A lone phenylalanine, set in a loop, is the only aromatic residue at this site on subunit IIB of a PTS galactitol transporter from Bacillota. Helical leucines, threonines and a valine supply much of the remaining surface, alongside a more polar stretch.

Target sequence: MKRIMIICGAGHATSTVVRTKVESWLKKEGLTNEVEVMQSSISAQTKDIAEGKYDIVISTTQVPESIKDKVIMGLGLLTGFGTEQVFAQVKERLGK

Starting nanobody, numbered sequentially rather than by an antibody scheme: QLQLVESGGGLVQPGGSLRLSCEASGFTFIDYHLGWYRQAPGKQRELVAFIDDEGATHYADSVKGRFTISRDNAKNTVYLQMNSLRPEDTAIYYCAALYIEGVHVYHYWGKGTPVTVSS

Modelled complex:
Amino acid sequence: MKRIMIICGAGHATSTVVRTKVESWLKKEGLTNEVEVMQSSISAQTKDIAEGKYDIVISTTQVPESIKDKVIMGLGLLTGFGTEQVFAQVKERLGK
Amino acid sequence: QLQLVESGGGLVQPGGSLRLSCEASGFTFIDYHLGWYRQAPGKQRELVAFIDDEGATHYADSVKGRFTISRDNAKNTVYLQMNSLRPEDTAIYYCAALYIEGVHVYHYWGKGTPVTVSS
């Protein structure tokens, strides 16, 4: 079971939209039984992300430099620009 | 009617600066997420900078450290301060406003302001 963490700043509205689109994409790809999707704040998760606790991390906000290499910037799912690139990165990290 | 009007574009030399403004009317500005996008000839439109309704910002890697997005809720205006401009920053710059209702995102676009960086 792979774990996708979706993180946001203080508000959750943008990450909720992103989560919904990720879940819809997983269903379309037939991956819902292989992946668990979670949602939290960057302040609560920075340490666990740095320790490699999650298989995939998608952020709707800027992240500390210390974890930048572990995070997919997912704002494209909110804005509609770069959506395919976000999902291509997710698919690569899932080994699909 | 919802309107976004960009201004401040023009011709500038490499290394120069410009400040783009986008004045909004016809909606409750503080409830919207704002962004600047650009489209160079023959390329797809791309996100440059984004500022949410709480003031959190995001930048494309190509402009990080050079560009600053800000919003003035009292003036219903979003700004893009562009410093250390390069020829590859040449594009039409678009202001956009996003409204989130539940899981739906509504997009509103300005007409664009051209920026040319050339010696």
């Amino acid at each position: 079971m792979k774990r996708i963490m979706i993180i946001c700043g203080a508000g959750h509205a943008t990450s909720t939209v992103v989560r919904t689109k990720v879940e819809s994409w997983l269903k379309k790809e037939g991956l819902t039984n292989e992946v668990e999707v979670m949602q939290s704040s960057i302040s609560a998760q920075t340490k666990d992300i740095a320790e490699g606790k999650y298989d995939i991390v998608i952020s709707t906000t800027q992240v500390p430099e210390s974890i930048k290499d572990k995070v997919i910037m997912g704002l494209g799912l909110l804005t509609g620009f770069g959506t395919e690139q976000v999902f291509a990165q997710v698919k690569e990290r899932l080994g699909k | 009617q919802l309107q976004l009007v960009e201004s401040g574009g023009g011709l500038v030399q490499p290394g120069g600066s410009l400040r783009l403004s986008c004045e909004a009317s016809g909606f409750t500005f503080i409830d919207y997420h704002l962004g600047w996008y650009r489209q160079a000839p023959g390329k797809q439109r791309e996100l440059v900078a984004f500022i949410d309704d709480e003031g959190a910002t995001h930048y494309a890697d190509s402009v990080k450290g050079r560009f600053t997005i800000s919003r003035d809720n009292a003036k219903n205006t979003v700004y893009l301060q562009m410093n250390s401009l390069r020829p590859e920053d040449t594009a039409i710059y678009y202001c956009a406003a996003l409204y989130i209702e539940g899981v739906h995102v509504y997009h509103y676009w300005g007409k664009g302001t051209p920026v040319t960086v050339s010696s």

All structures and effects on binding here are a model's predictions, with no experiment behind them. Each design mutates the current lead, initially the starting nanobody.

## Design 1: position 54

Methionine in place of Glu54, in CDR2, is predicted to be tolerated. A hydrogen bond to the target's Gly11 backbone gives way to nonpolar contact with Ala10, apparently an even trade. The mutation is not kept.

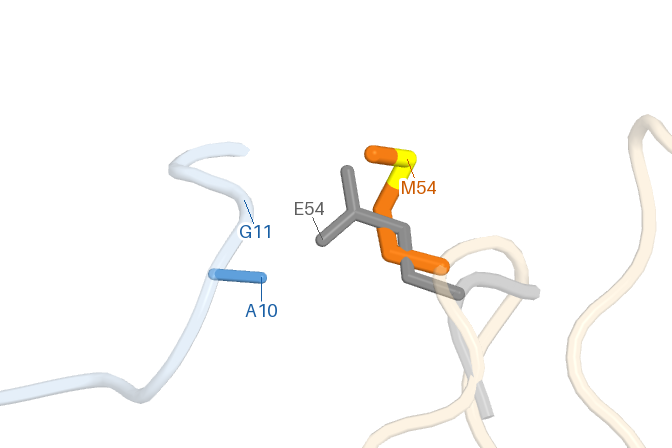
Methionine (orange) in place of Glu54 (gray), with target Ala10 and Gly11 (blue). Only one of the repeated predictions is pictured each time, with dashes for its possible hydrogen bonds; the discussion ignores those that don't recur across predictions.

## Design 2: positions 100 and 105

Valine in place of Ile100, with threonine in place of Val105, underperforms in silico. In the current lead, both CDR3 residues touch target Val17, and Ile100 also meets Ala13, Thr14 and Leu78. The less hydrophobic variant cannot be placed reliably, so its contacts are unknown.

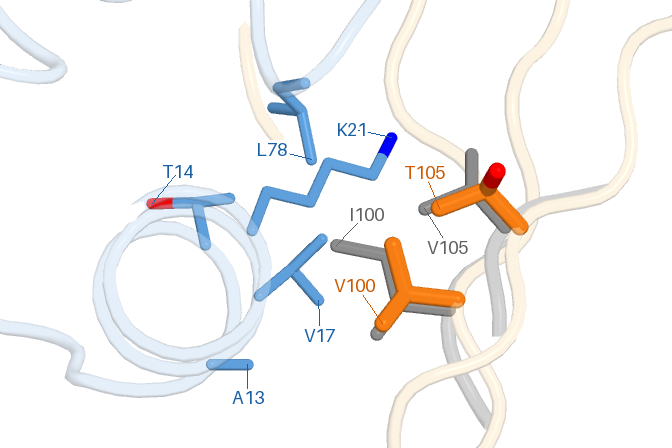
Valine and threonine in place of Ile100 and Val105, with target Ala13, Thr14, Val17, Lys21 and Leu78.

## Design 3: position 54

Valine in place of Glu54 is neutral in silico and is not retained. It loses the bond to target Gly11 and only grazes Ala10, suggesting that this bond contributes little.

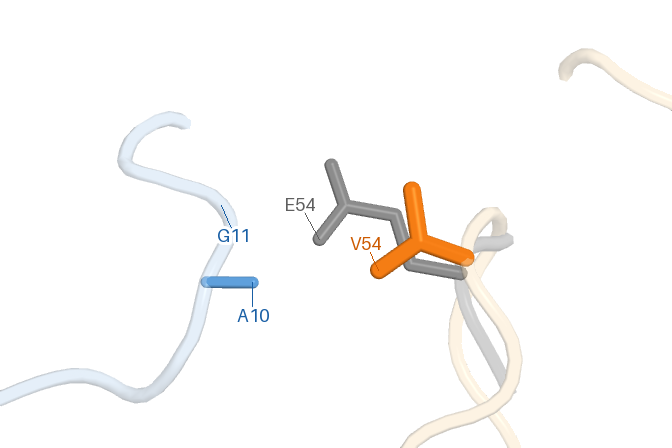
Valine in place of Glu54, with target Ala10 and Gly11.

## Design 4: position 98

For valine in place of Leu98, in CDR3, the predicted effect is negative. Leucine rests against target Leu78 and Thr79. The shorter valine may not reach them, though no dependable pose confirms this.

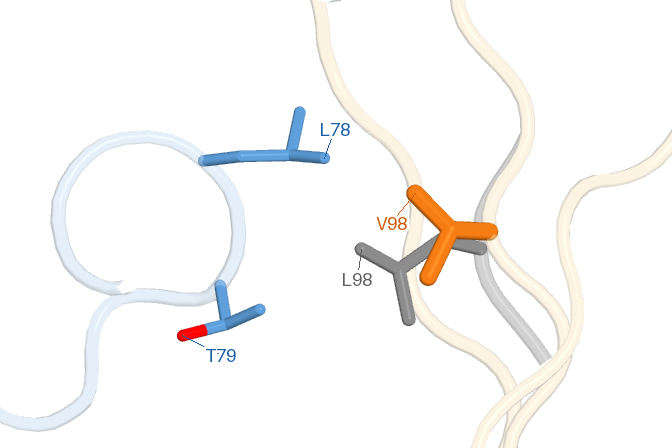
Valine in place of Leu98, with target Leu78 and Thr79.

## Design 5: positions 59 and 107

Histidine in place of Tyr59, with glutamine in place of His107, outperforms in silico and becomes the current lead. In CDR2, His59 hydrogen-bonds to target Gln62, as the tyrosine's backbone does beforehand. In CDR3, Gln107 merely brushes target Thr79, loosening the histidine's contact. These changes do not explain the gain, and neither mutation can be credited alone.

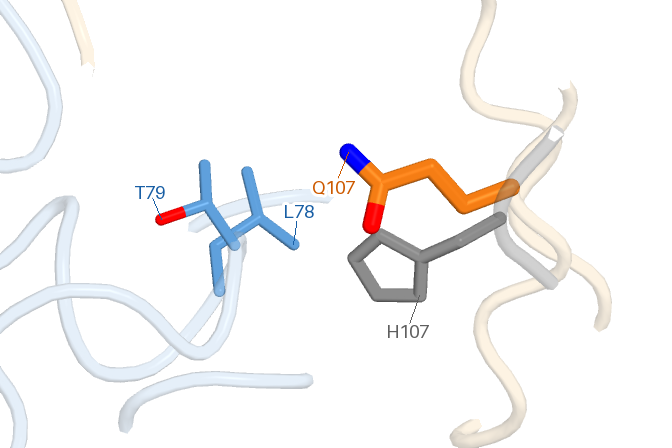
Glutamine in place of His107, with target Leu78 and Thr79.

## Design 6: position 103

Alanine in place of Val103 is predicted to be damaging. This CDR3 valine leans on the target's helical Thr20, which alanine scarcely reaches. A single methyl group probably covers too little surface.

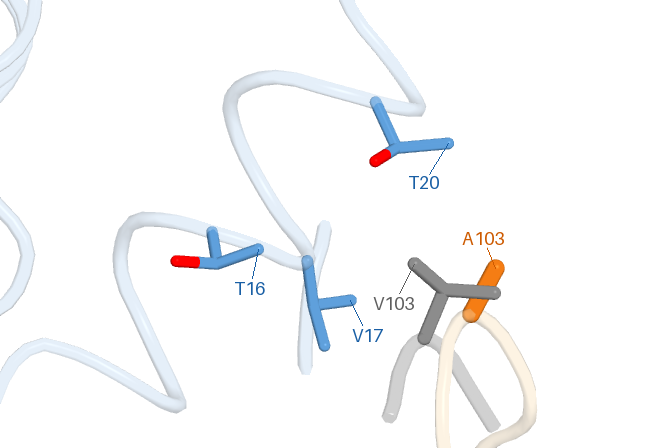
Alanine in place of Val103, with target Thr16, Val17 and Thr20.

## Design 7: positions 50 and 102

Leucine in place of Phe50, with phenylalanine in place of Gly102, underperforms severely in silico. The CDR2 ring covers target Leu75 and Leu78, while the CDR3 glycine skims Val17. The variant has no trustworthy pose, and lost aromatic packing, added bulk or both could be responsible.

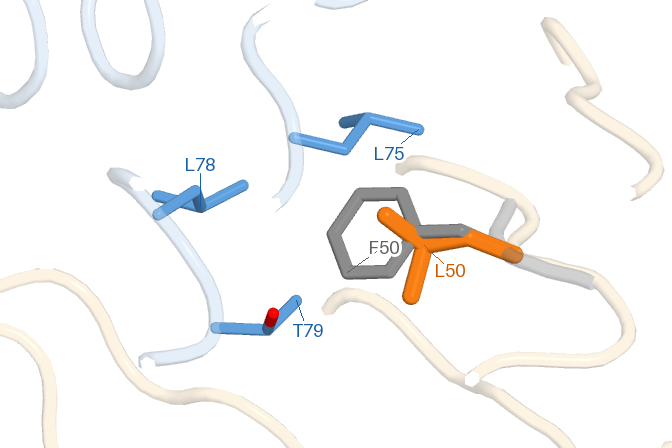
Leucine in place of Phe50, with target Leu75, Leu78 and Thr79.

## Design 8: position 100

Glutamine in place of Ile100 has a strongly negative predicted effect. Isoleucine lies against target Ala13, Thr14 and Val17, whereas the variant's placement is uncertain. This largely nonpolar patch probably offers an amide little compensation for shedding water.

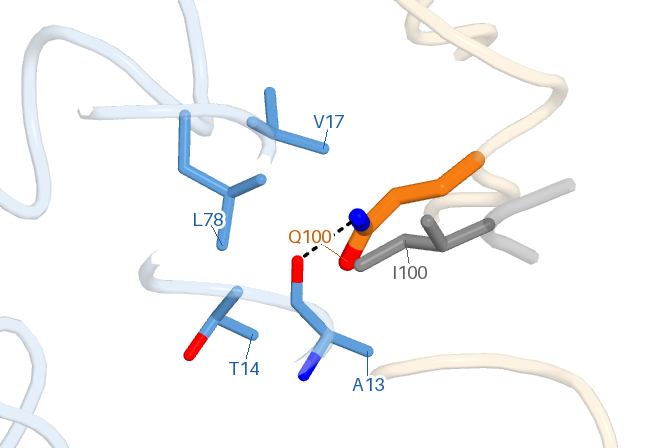
Glutamine in place of Ile100, with target Ala13, Thr14, Val17 and Leu78.

## Design 9: position 58

Valine in place of His58, in CDR2, is predicted to be advantageous and joins the current lead. Histidine contacts target Met73 and Leu75; valine keeps Leu75 and exchanges Met73 for Thr61 and Gln62. Binder Phe50 gains target Thr14, the His59 backbone bonds to target Gln62, and binder Lys64 escapes the like charge of target Lys68, although Ile100 loses target Val17. The compact side chain may let CDR2 seat better.

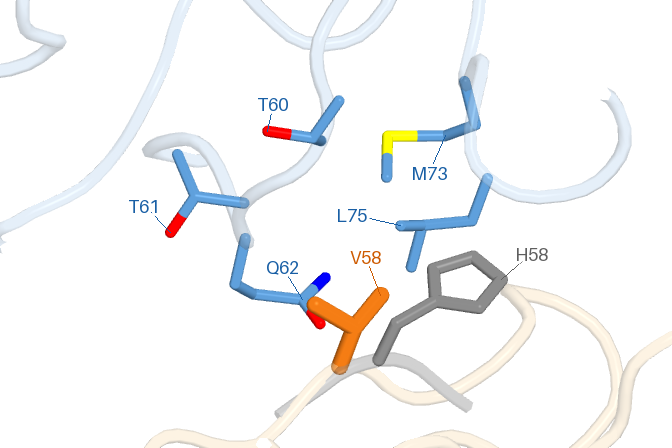
Valine in place of His58, with target Thr60, Thr61, Gln62, Met73 and Leu75.

## Design 10: position 103

Arginine in place of Val103 is predicted to be tolerated, leaving the current lead unchanged. Contact with target Thr20 persists, plausibly because arginine's hydrocarbon stem provides the reach that alanine lacks.

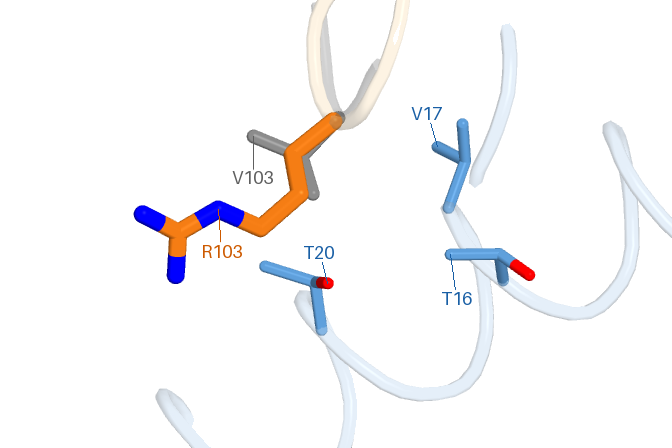
Arginine in place of Val103, with target Thr16, Val17 and Thr20.

## Design 11: position 100

Valine in place of Ile100, now alone, underperforms in silico. It keeps target Ala13 but trades Thr14 for Val17, and binder His33 replaces Phe50 against that threonine. Removing one carbon seems enough to disturb the local fit.

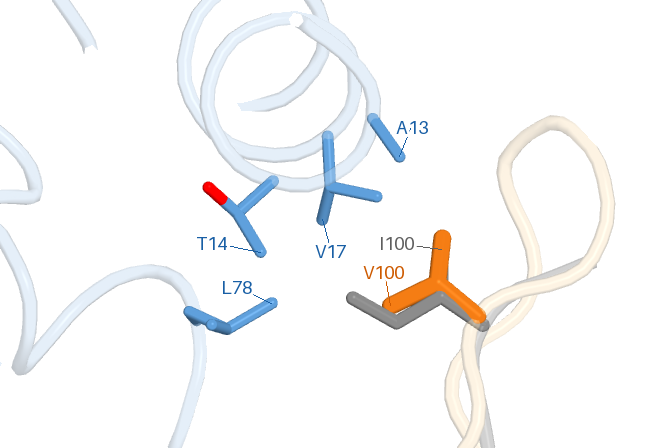
Valine in place of Ile100, with target Ala13, Thr14, Val17 and Leu78.

## Design 12: position 100

Threonine in place of Ile100 is predicted to be highly damaging. It abandons target Ala13 and Thr14 for Val17. Binder Phe50 loses target Thr14 and Leu78, and Lys64 loses its salt bridge to target Glu65. Since threonine resembles valine in shape, its polarity probably explains the larger penalty.

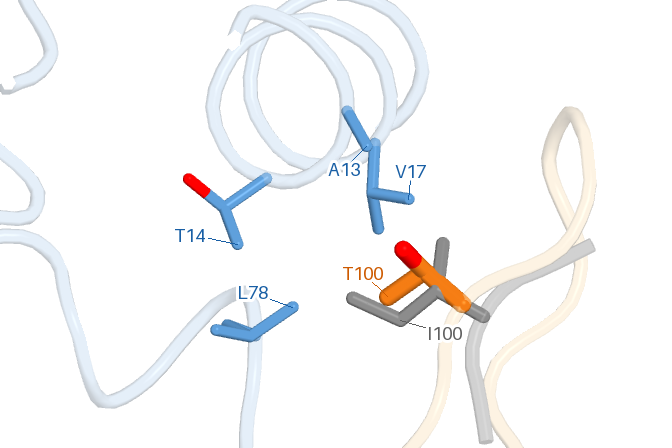
Threonine in place of Ile100, with target Ala13, Thr14, Val17 and Leu78.

## Design 13: position 58

With isoleucine in place of Val58, the predicted effect is negative. Contact shifts from target Gln62 to Met73, and the binder's His59 backbone bond disappears. Binder Lys64 leaves target Glu65 and nears Lys68, suggesting that the extra carbon displaces neighboring polar pairs.

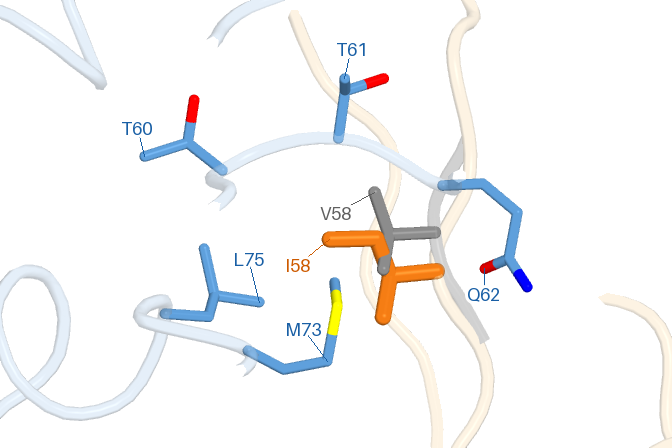
Isoleucine in place of Val58, with target Thr60, Thr61, Gln62, Met73 and Leu75.

## Design 14: position 59

Glycine in place of His59 makes little predicted difference and is not adopted. The backbone hydrogen bond to target Gln62 fades to a glancing contact, so neither that bond nor the ring appears essential.

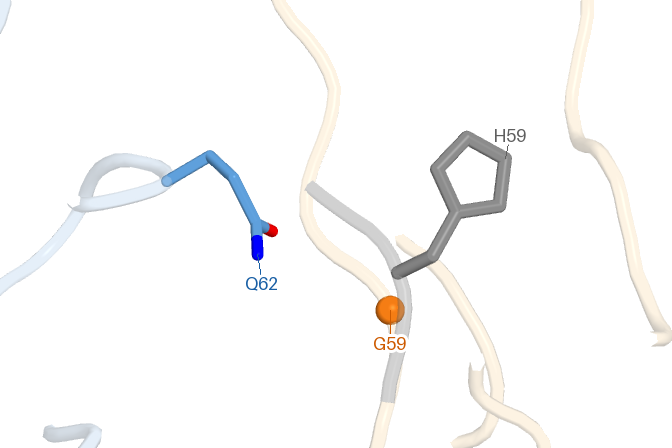
Glycine in place of His59, with target Gln62.

## Design 15: positions 33 and 98

Leucine in place of His33, with arginine in place of Leu98, underperforms by a wide margin in silico. His33, in CDR1, only grazes target Ala13 and Thr14, while Leu98 presses on Leu78 and Thr79. Charge against that patch is a plausible cause, but the mutations are not separated and no reliable complex emerges.

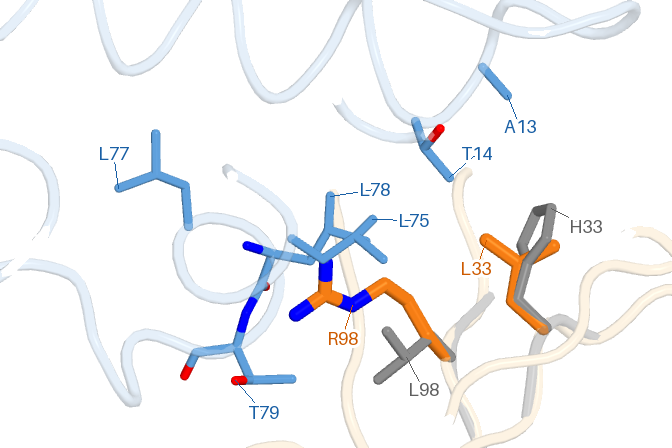
Arginine and leucine in place of Leu98 and His33, overlaid on the earlier pose, with target Ala13, Thr14, Leu75, Leu77, Leu78 and Thr79.

## Design 16: positions 58 and 105

For leucine in place of Val58 and methionine in place of Val105, the predicted effect is strongly negative. Both keep their target partners, adding Met73 and Leu78 respectively, while binder Gln107 stops packing against target Thr79. Either larger residue may crowd the interface: added contact need not mean better fit.

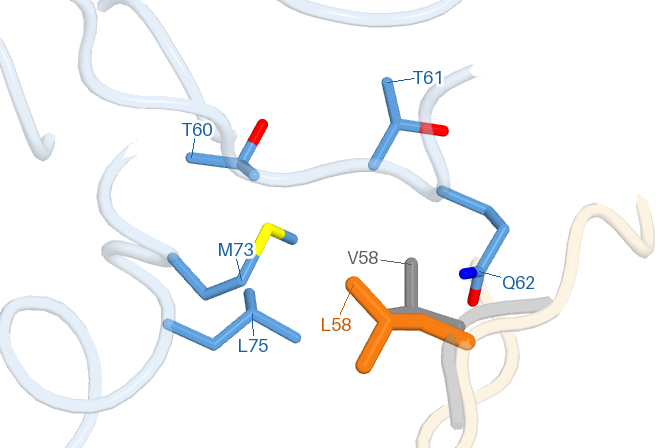
Leucine in place of Val58, with target Thr60, Thr61, Gln62, Met73 and Leu75.

## Design 17: positions 57 and 107

Aspartate in place of Thr57, with leucine in place of Gln107, is predicted to be damaging. Position 57 stays marginal, near target Gln62. In the current lead, Gln107 hydrogen-bonds to the backbone of target Thr79; leucine touches that residue but cannot supply the bond. Binder Lys64 also approaches target Lys68. Either mutation could be responsible.

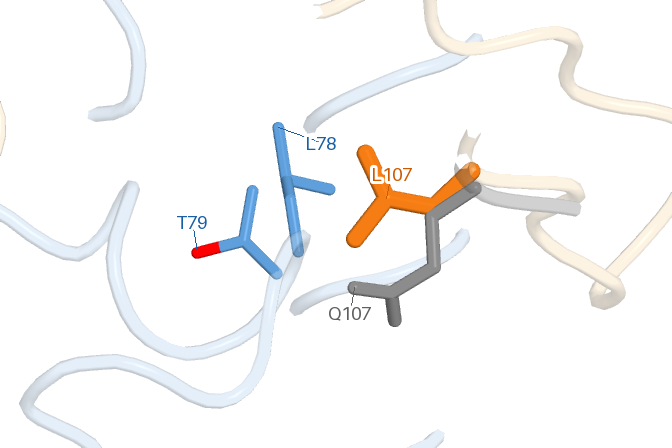
Leucine in place of Gln107, with target Leu78 and Thr79.

## Design 18: position 56

Aspartate in place of Ala56, in CDR2, outperforms in silico and is kept. Alanine has no persistent partner, whereas aspartate hydrogen-bonds to target Thr61, and binder Ile100 regains target Val17. The carboxylate, a good acceptor, probably adds an anchor on this polar loop.

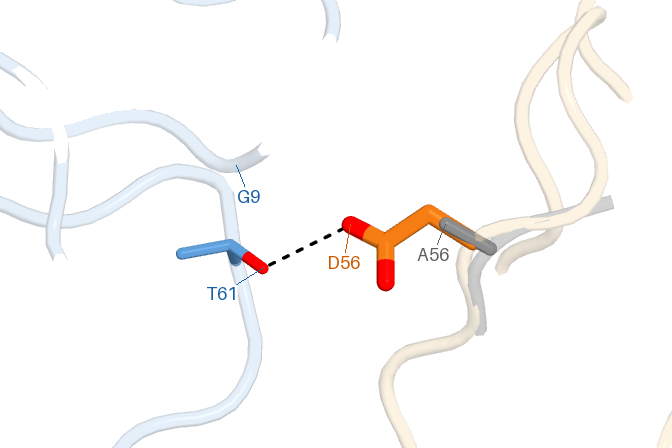
Aspartate in place of Ala56, with target Gly9 and Thr61.

## What the predictions favor

Design 18 is the best overall and far outperforms the starting nanobody in silico, carrying Asp56, Val58, His59 and Gln107.

Final sequence: QLQLVESGGGLVQPGGSLRLSCEASGFTFIDYHLGWYRQAPGKQRELVAFIDDEGDTVHADSVKGRFTISRDNAKNTVYLQMNSLRPEDTAIYYCAALYIEGVHVYQYWGKGTPVTVSS

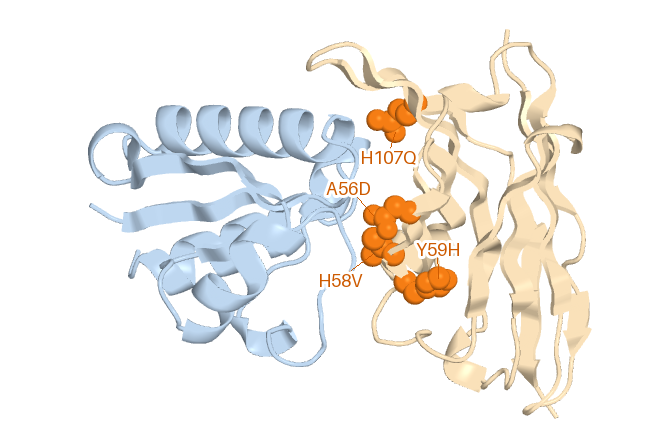
The final complex, with the target pale blue, the binder pale orange and mutated side chains as orange spheres.

The predictions favor a closely fitted hydrophobic center: binder Ile100 against target Ala13, Thr14 and Val17, and binder Leu98 against target Leu78 and Thr79. Binder Phe50 and Val105 extend this surface, though neither is tested alone, and position 103 needs enough length to reach target Thr20. The target's lone aromatic at the site, Phe81, meets framework Arg45 and Trp109, which are never varied.

Along the target's Thr61 and Gln62, the model prefers a compact valine at binder position 58 and a hydrogen-bonding aspartate at 56. Binder Asp61 and Lys64 form salt bridges with target Lys68 and Glu65, and Gln107 bonds to the target backbone. Binder positions 54 and 59 appear permissive. The predictions disfavor shortening 98, 100 or 103, enlarging 58, making 100 polar and, less certainly, putting charge at 98.